# Nanobody changes at the surface of replication factor A protein 3

The target is replication factor A protein 3 from a Polyporaceae fungus, the small subunit of a complex that binds single-stranded DNA.

Target sequence: MADHRSPRVNKALMANYPGQTVRLIAKLITFKDNIAIVEASDGGELEVRLLTDFNHASTYLEVIGQVVDERTIKMAQYVNLGDDVDMKLADQMVQIWHDARFTGVF

Starting nanobody: ELQLVESGGGLVQAGGSLTVSCAASGRGFSLYPLGWSRQAPGKERELVAVISSGGGALYADTVKGRFTISRDNAKNTLYLQMNSLKPEDTAMYYCAAINPDTLLPEYWGQGTQVTVSG

This is the structural model for those sequences.
């Protein structure tokens, strides 16, 4: 079950959440041997470690997982978002999620 | 499901004002964060303004101080008041209802054209 209160992050924000569960919008770049390389909404690349059966159906996904370090997430869950996601808009929404004027709004 | 229809676009002189509206049909309008985006010819779509379900608003730097987003939940309508318009504001303007979990637009309107001359 996705935690709706988990911080929404892009690559640059990963360093702020060590050990915490985050939600990240990602474009799948490559996938091999339970490791995915993805591109986050700000264009940053990171590694996703897959701990469960992963049968992706789309190019874009939301990764829900624990931050291992600034470049690595241990995935717990994912949501398929389809093949056509506006990543610039997704990144703007990440920035808005963290905006103090929007605290408690989403 | 929610259906969105924009209106109020048109031709306006630089320095002028215009209000565009987005009428929603369906249920749950008041529960959605809403936004306006725009797309100029040859450019990528950009976010202009968002308004939360509770009425908090945030603006792109390019429109801050000139544009005001508002919503009337009783009329299921989203507004964008545009003042001090510039030729650079010329674009197709789209309203969207934002999925509060993924924070991605879930429903889009067809757009209304705003053209600023001079």
């Amino acid at each position: 079950m996705a935690d709706h209160r988990s911080p929404r992050v892009n690559k640059a924000l990963m360093a702020n959440y060590p050990g915490q569960t985050v939600r990240l919008i990602a474009k799948l770049i490559t996938f091999k041997d339970n490791i995915a390389i993805v591109e986050a909404s700000d264009g940053g690349e990171l590694e996703v470690r897959l701990l469960t059966d992963f049968n992706h159906a789309s190019t874009y996904l939301e990764v829900i997982g624990q931050v291992v370090d600034e470049r690595t997430i241990k995935m717990a869950q994912y949501v398929n978002l389809g093949d056509d996601v506006d990543m610039k808009l997704a990144d703007q929404m990440v920035q808005i999620w963290h905006d103090a004027r929007f605290t408690g709004v989403f | 499901e929610l259906q969105l229809v924009e209106s109020g676009g048109g031709l306006v002189q630089a320095g002028g004002s215009l209000t565009v509206s987005c009428a929603a049909s369906g249920r749950g309008f008041s529960l959605y964060p809403l936004g306006w985006s725009r797309q100029a010819p040859g450019k990528e779509r950009e976010l202009v303004a968002v308004i939360s379900s509770g009425g908090g608003a945030l603006y792109a730097d390019t429109v801050k101080g000139r544009f005001t987003i508002s919503r009337d939940n009783a009329k299921n309508t989203l507004y964008l008041q545009m003042n001090s318009l510039k030729p650079e504001d010329t674009a197709m303007y789209y309203c969207a209802a934002i999925n509060p979990d993924t924070l991605l637009p879930e429903y889009w309107g067809q757009g209304t054209q705003v053209t600023v001359s001079g």

The site centres on a target helix bearing Leu89, Met93, Ile96 and Trp97. The loop after it supplies Arg101, Phe102, Val105 and Phe106, while Arg8, Arg23 and Glu62 add charge near Ile25, Val79 and Leu81.

All structures here are computed, and each effect reflects a model's rating of the predicted interface rather than a measurement. Numbering is sequential along each chain, with no antibody scheme. Every change is in the nanobody, and each mutant is built on and compared with the baseline, the best design so far.

## Pro33Leu, Asp101Arg, Leu103Tyr and Leu104Trp

Pro33 in CDR1 rests on target Phe106. In CDR3, Asp101 makes a backbone hydrogen bond to target Arg8, Leu103 sits among target Arg8, Met93, Trp97 and Phe106, and Leu104 meets target Leu81, Val85 and Ala90.

This mutant ranks far lower and is dropped. The model cannot place it reliably. Two larger aromatics may crowd CDR3, but no single change can be blamed.

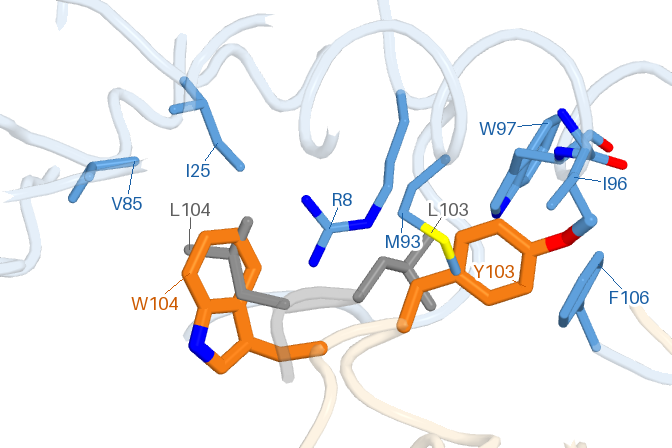
Leu103Tyr and Leu104Trp near target Arg8, Val85, Met93 and Trp97, with old side chains gray, new ones orange and target residues blue. Only one of the repeated predictions is pictured each time, with dashes for its possible hydrogen bonds; the discussion ignores those that don't recur across predictions.

## Gly56Ser, Asp101Glu and Thr102His

Gly56 in CDR2 grazes target Phe102, Asp101 has its backbone bond to target Arg8, and Thr102 only brushes target Ile25, Glu62 and Leu81.

Together the changes are predicted to boost binding, and they enter the baseline. Ser56 contacts target Val105. Glu101 keeps the bond to target Arg8 and adds a backbone hydrogen bond and salt bridge to target Arg23, while His102 takes over target Leu81 from nanobody Leu104. Longer side chains plausibly close gaps, though their separate contributions are unknown.

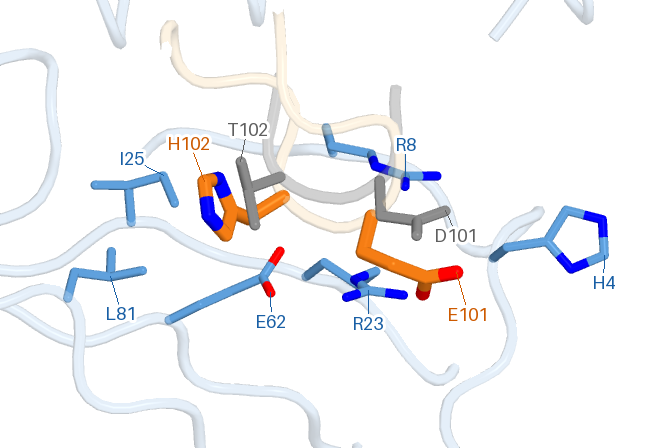
Asp101Glu and Thr102His beside target Arg8, Arg23, Glu62 and Leu81.

## Ile98Thr

Ile98, near the start of CDR3, lies against target Met93.

With threonine the design ranks far lower, so isoleucine stays. No dependable pose emerges. A smaller, more polar side chain probably covers the hydrophobic methionine poorly, and may also give CDR3 less support.

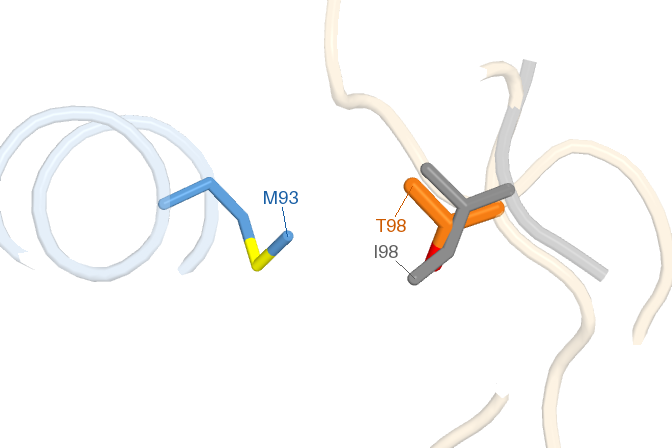
Ile98Thr next to target Met93.

## Pro105Phe

In this baseline, Pro105 of CDR3 only skims target Leu89.

The ranking is essentially unchanged, and proline is retained. Phe105 reaches target Met93, nanobody His102 gains a hydrogen bond to target Glu62 and contact with target Val79, and nanobody Leu104 regains target Leu81. The contacts do not explain why these additions bring no benefit.

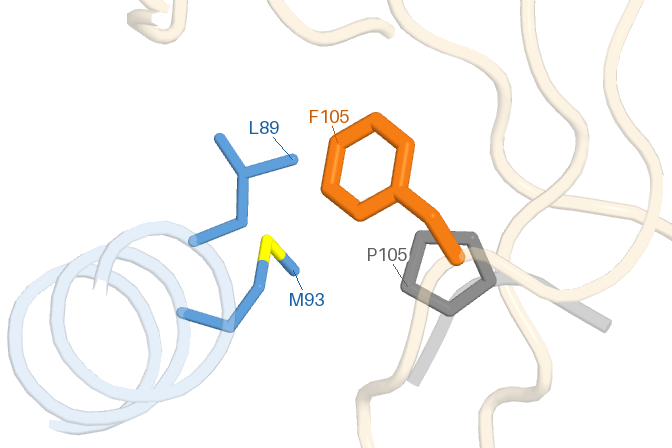
Pro105Phe with target Leu89 and Met93.

## Pro33Leu

Pro33 meets the target's terminal loop at Phe106.

Leucine ranks higher and is carried forward. It spans target Phe102, Val105 and Phe106, and nanobody Ser56 gains a hydrogen bond to the backbone of target Arg101, although some contacts lapse, including that of His102 with target Leu81. Leucine's longer nonpolar side chain likely fills this hydrophobic patch better. The same change was in the first mutant, so a poor combination can conceal a useful member.

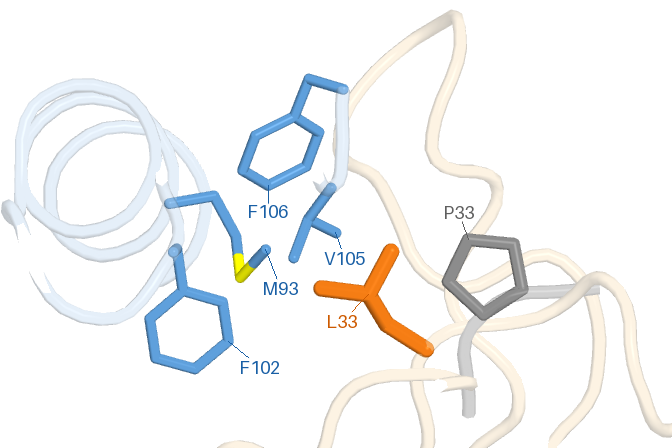
Pro33Leu facing target Phe102, Val105 and Phe106.

## Ser56Arg, Leu58Val, Ile98Tyr and Leu104Phe

Ser56 bonds to the backbone of target Arg101, and Leu58 lies along target Asp99, Arg101 and Phe102. Ile98 covers target Met93, while Leu104 touches target Ile25, Leu81, Val85 and Ala90.

The set is predicted to diminish binding greatly and is discarded. Arg56 loses the hydrogen bond, Val58 keeps only target Phe102, Phe104 keeps only target Leu81 and Val85, and Tyr98 still meets target Met93. Nanobody Leu33 and Ser52 also lose contacts, suggesting that the altered sizes disturb the wider fit.

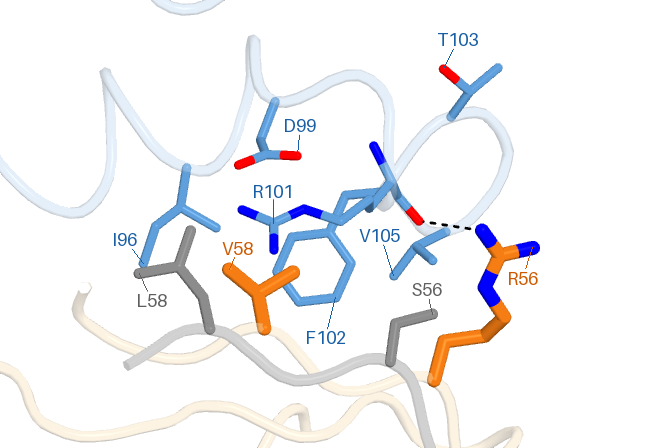
Leu58Val and Ser56Arg near target Asp99, Arg101, Phe102 and Val105.

## His102Gln

The nanobody's His102 now forms a hydrogen bond with target Arg23.

The glutamine mutant ranks lower, leaving histidine in place. Gln102 makes only glancing contact with target Arg23 and its surroundings, and nanobody Leu33 and Leu104 lose target Val105 and Ile25, respectively. Glutamine can also form hydrogen bonds, but histidine's compact ring may hold its polar atoms in a better position.

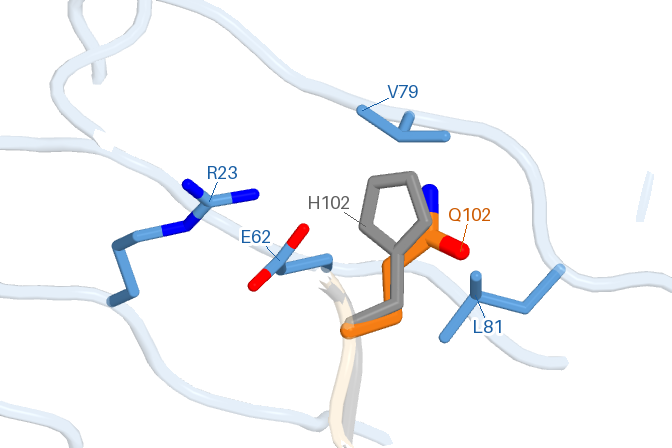
His102Gln among target Arg23, Glu62, Val79 and Leu81.

## Ser56Trp

Ser56 ties CDR2 to the backbone of target Arg101 through a hydrogen bond.

Tryptophan is predicted to diminish binding sharply and is not kept. The bond disappears, and the large ring hardly engages target Arg101 or Phe102. A small polar side chain seems to suit this close approach to the target backbone.

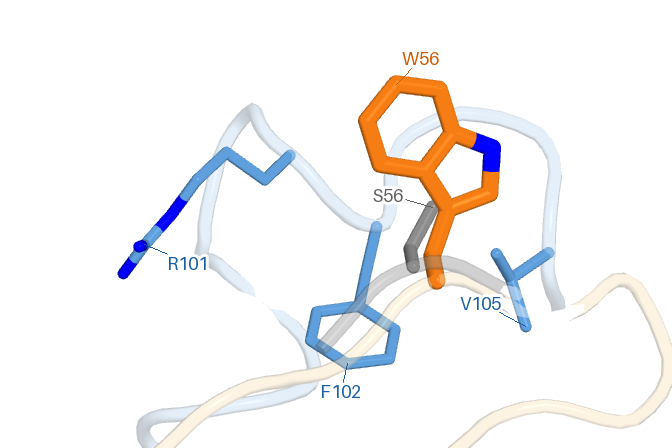
Ser56Trp beside target Arg101, Phe102 and Val105.

## Ser52Asn

Ser52 in CDR2 nestles against target Phe102 and Val105.

Asparagine ranks lower, so serine remains. Asn52 holds only target Val105, nanobody Leu33 loses target Phe102, and nanobody Ser56 loses its hydrogen bond. The bulkier amide may nudge the target loop away from several partners at once.

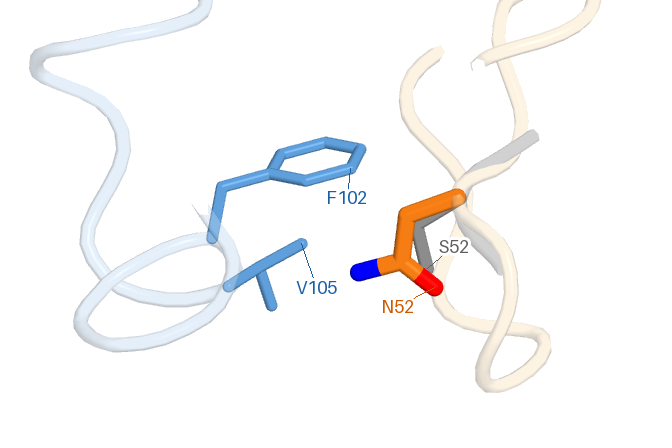
Ser52Asn with target Phe102 and Val105.

## Leu103His

Leu103 occupies a largely hydrophobic pocket formed by target Arg8, Met93, Trp97 and Phe106.

This change is predicted to diminish binding, and the baseline stands. His103 adds a hydrogen bond to target Arg8 but loses target Trp97. Its CDR3 neighbours gain backbone bonds, while nanobody Leu33, Leu47 and Ser56 lose contacts. The new polar interactions apparently do not compensate for removing a nonpolar side chain from the pocket.

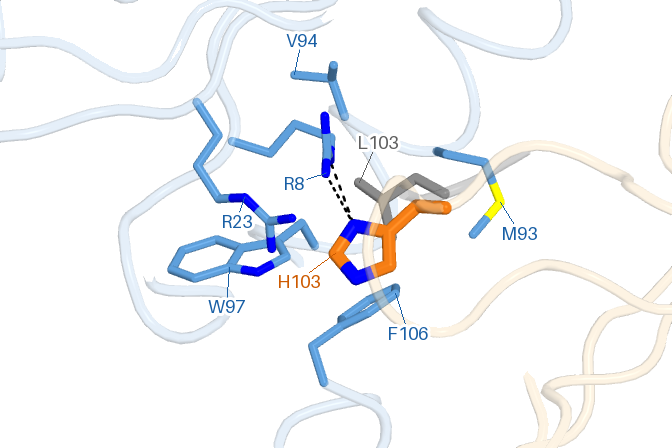
Leu103His among target Arg8, Met93, Trp97 and Phe106.

## Leu31Asp, Leu33Pro, Glu101Asp and His102Thr

Leu31 has no consistent target partner, whereas Leu33 spans target Phe102, Val105 and Phe106. Glu101 touches target Met1 and makes a backbone bond to target Arg8, and His102 bonds to target Arg23.

The combination ranks far lower and is set aside. Asp31 finds no partner either. The other changes restore starting residues: Pro33 reaches only target Phe106, Asp101 keeps just the backbone bond, and Thr102 loses the bond to target Arg23. Undoing earlier gains is the likely cause, though Asp31 could contribute.

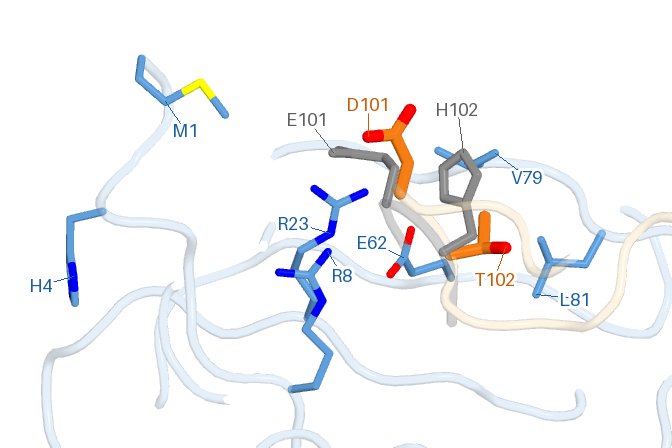
Glu101Asp and His102Thr near target Met1, Arg8, Arg23 and Glu62.

## Val50Asn, Ser52Asp and Pro105Leu

Val50 in CDR2 contacts target Ile96 and Phe102, Ser52 meets target Phe102 and Val105, and Pro105 rests on target Leu89.

Predicted binding is greatly diminished, and none of the changes is adopted. The mutant's position on the target is uncertain. An amide and a negative charge would be costly to bury against target Phe102, but their effects cannot be separated from that of Pro105Leu.

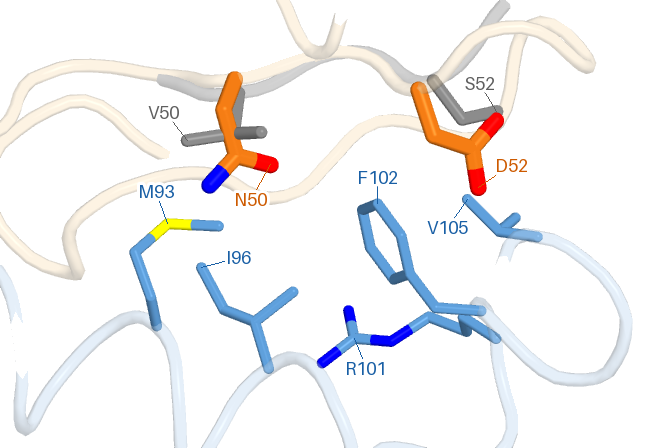
Val50Asn and Ser52Asp, overlaid on the baseline pose, near target Ile96, Phe102 and Val105.

## Glu101Tyr

Glu101 lies against target Met1 and shares a backbone hydrogen bond with target Arg8.

Tyrosine ranks lower, so glutamate stays. Tyr101 preserves the bond and leans on target His4 instead of Met1, while nanobody Leu33 loses target Val105. Losing a negative charge near target Arg8 and Arg23 may be the cost.

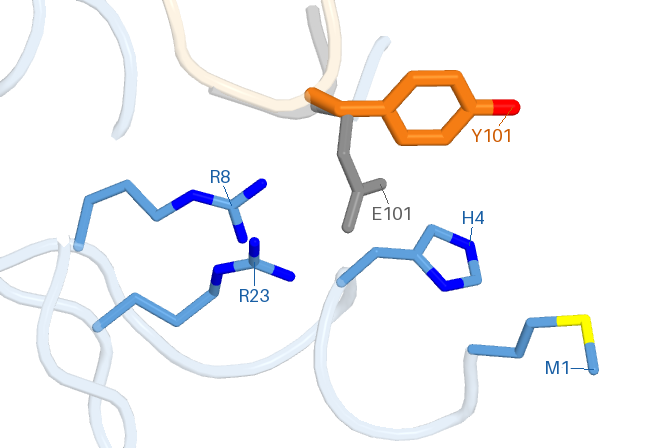
Glu101Tyr with target Met1, His4, Arg8 and Arg23.

## Glu101Arg, His102Thr and Leu103Tyr

Glu101 and His102 bond to target Arg8 and Arg23, respectively, and Leu103 fills the pocket at target Trp97.

This mutant ranks far lower than the baseline, which is retained. Its pose is too uncertain for contacts to be read. Charge repulsion from the target arginines and crowding by tyrosine are both plausible. The first mutant also had arginine at 101 and tyrosine at 103, but neither is tested alone.

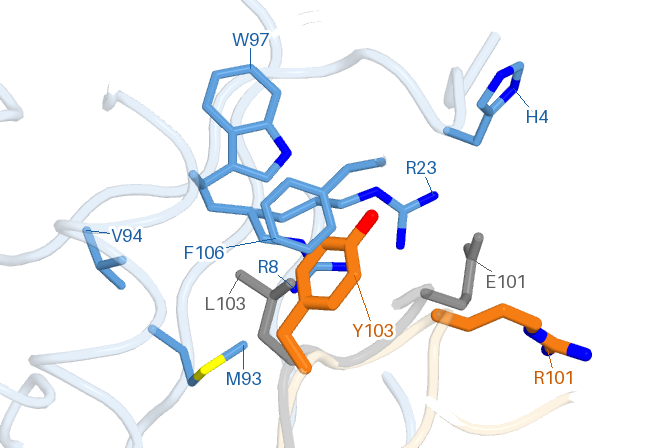
Leu103Tyr and Glu101Arg near target Arg8, Arg23, Met93 and Trp97.

## Leu103Asn

Leu103 contacts the rings of target Trp97 and Phe106, as well as target Arg8 and Met93.

Asparagine is predicted to diminish binding and is passed over. It still touches target Arg8 and Met93, and bonds to the latter's backbone, but loses both rings. Although similar to leucine in shape, it is probably too polar for the aromatic wall.

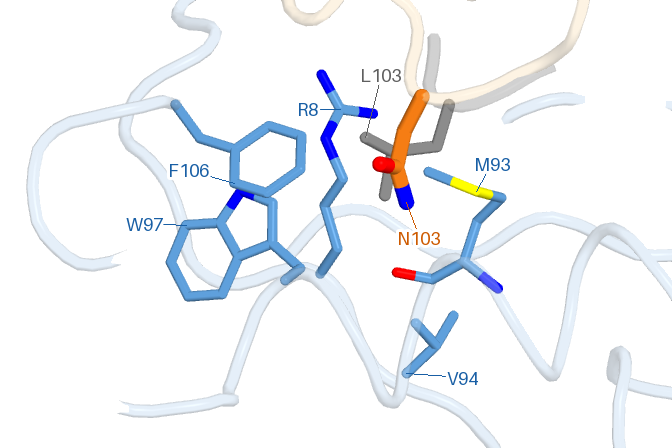
Leu103Asn beside target Arg8, Met93, Trp97 and Phe106.

## Leu103Met

Here methionine replaces the branched Leu103 between target Arg8, Met93, Trp97 and Phe106.

The result ranks lower, and leucine remains. Met103 keeps the hydrophobic partners but loses target Arg8, and nanobody Leu33 slips off target Val105. Hydrophobicity alone seems insufficient, and the pocket may prefer a compact, branched shape to a long, flexible one.

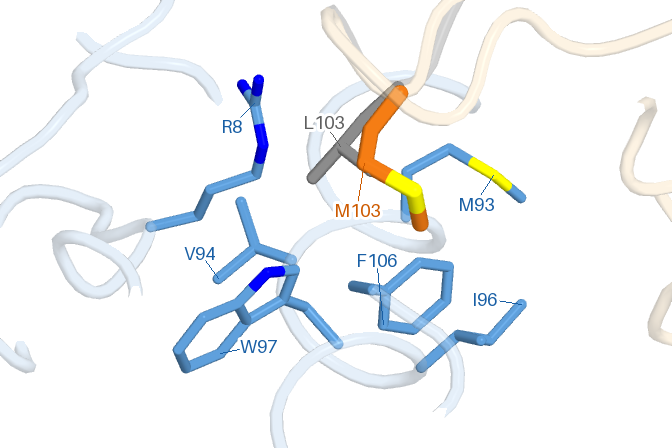
Leu103Met among target Arg8, Met93, Trp97 and Phe106.

## Ala57Leu

Ala57 in CDR2 has only marginal contact with target Arg101 and Phe102.

Leucine is predicted to boost binding and joins the baseline. Its own contacts are just as marginal, but neighbouring Ser56 now settles against target Phe102. The benefit may be indirect, through the shape of CDR2, and the contacts do not fully explain it.

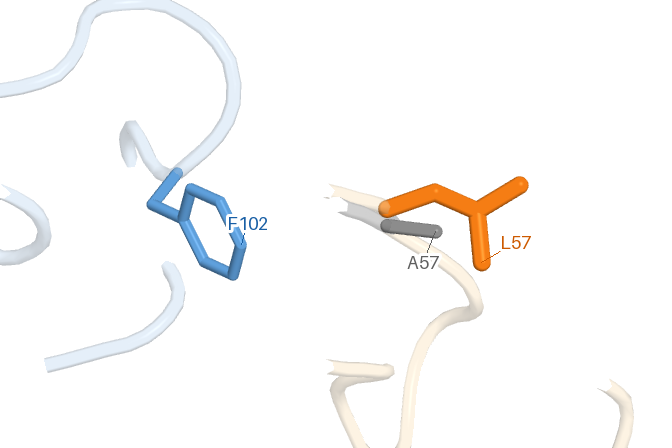
Ala57Leu near target Phe102.

## Tyr32Asn, Leu57Tyr, Leu103Val and Pro105Phe

Tyr32 in CDR1 has no lasting target contact, and Leu57 grazes target Arg101 and Phe102. Leu103 sits in the pocket at target Trp97, and Pro105 touches target Leu89.

This mutant ranks higher and becomes the baseline. Asn32 brushes target Val105, Tyr57 makes a backbone hydrogen bond to target Arg101, Val103 retains all of leucine's partners, and Phe105 covers target Leu89 and Met93. Nearby contacts shift both ways, with nanobody Ile98 gaining target Phe106 and nanobody Leu104 losing target Leu81.

Valine fits the idea of a pocket that likes branched, nonpolar residues. Still, no one change earns the credit, and Pro105Phe alone was neutral on an earlier baseline.

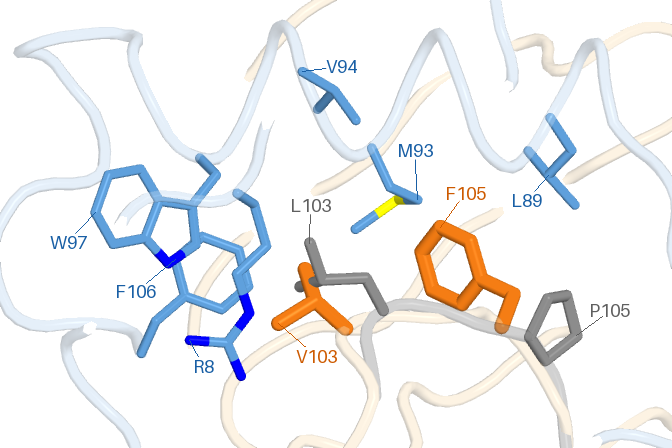
Leu103Val and Pro105Phe with target Leu89, Met93, Trp97 and Phe106.

## Asn32Trp, Ser56Ile, Tyr57Met and His102Tyr

Asn32 skims target Val105, while Ser56 and Tyr57 both form hydrogen bonds with target Arg101. His102 now bonds to target Glu62 and rests on target Val79 and Leu81.

The changes are predicted to diminish binding greatly and are dropped. Ile56 still touches target Arg101 and Phe102, but neither it nor Met57 keeps a hydrogen bond. Trp32 and Tyr102 have no stable partners, and nanobody Val103 leaves target Met93. Lost polar anchors in both CDR2 and CDR3 probably contribute.

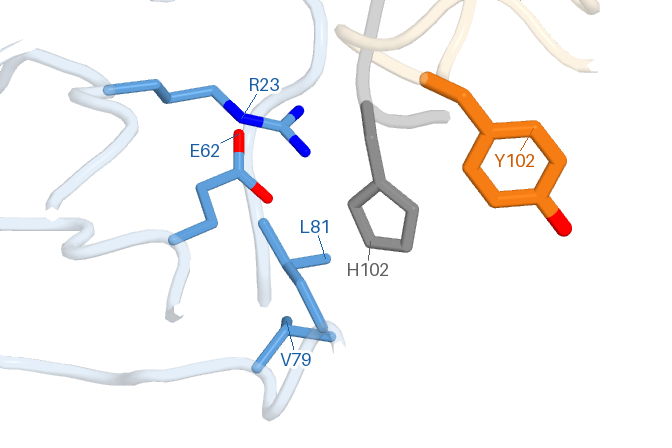
His102Tyr near target Arg23, Glu62, Val79 and Leu81.

## The resulting design and what the target favors

The best design carries Tyr32Asn, Pro33Leu, Gly56Ser, Ala57Tyr, Asp101Glu, Thr102His, Leu103Val and Pro105Phe. It ranks far higher than the start, and its interface is predicted with confidence.

Its sequence: ELQLVESGGGLVQAGGSLTVSCAASGRGFSLNLLGWSRQAPGKERELVAVISSGGSYLYADTVKGRFTISRDNAKNTLYLQMNSLKPEDTAMYYCAAINPEHVLFEYWGQGTQVTVSG

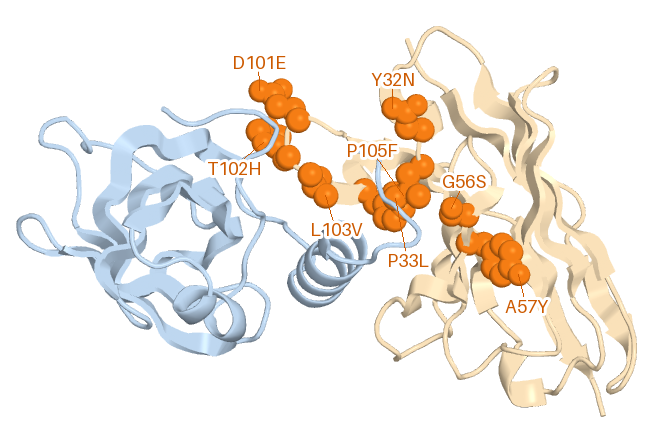
The whole final complex, with the target pale blue, the nanobody pale orange and side chains that differ from the start as orange spheres.

The predictions favor closely fitted nonpolar cover for the target's helix and terminal loop. On the nanobody, that means leucine at 33 against target Phe102, Val105 and Phe106, isoleucine at 98 against target Met93, and a branched leucine or valine at 103 beside target Trp97. Nanobody Val50, Leu58, Leu104 and Phe105, with framework Leu47 and Trp108, extend this surface, though their individual importance is less certain.

Around that core, the predictions favor small serines at nanobody positions 52 and 56, with room for leucine or tyrosine at 57. They also favor glutamate at 101 near target Arg8 and Arg23, and histidine at 102 within bonding reach of target Arg23 or Glu62.

They argue against polar replacements at 98 or 103, methionine at 103, extra bulk at 52 or 56, and giving up the acid at 101 or the histidine at 102. In these models, a new hydrogen bond is a poor trade when it costs the hydrophobic core its fit.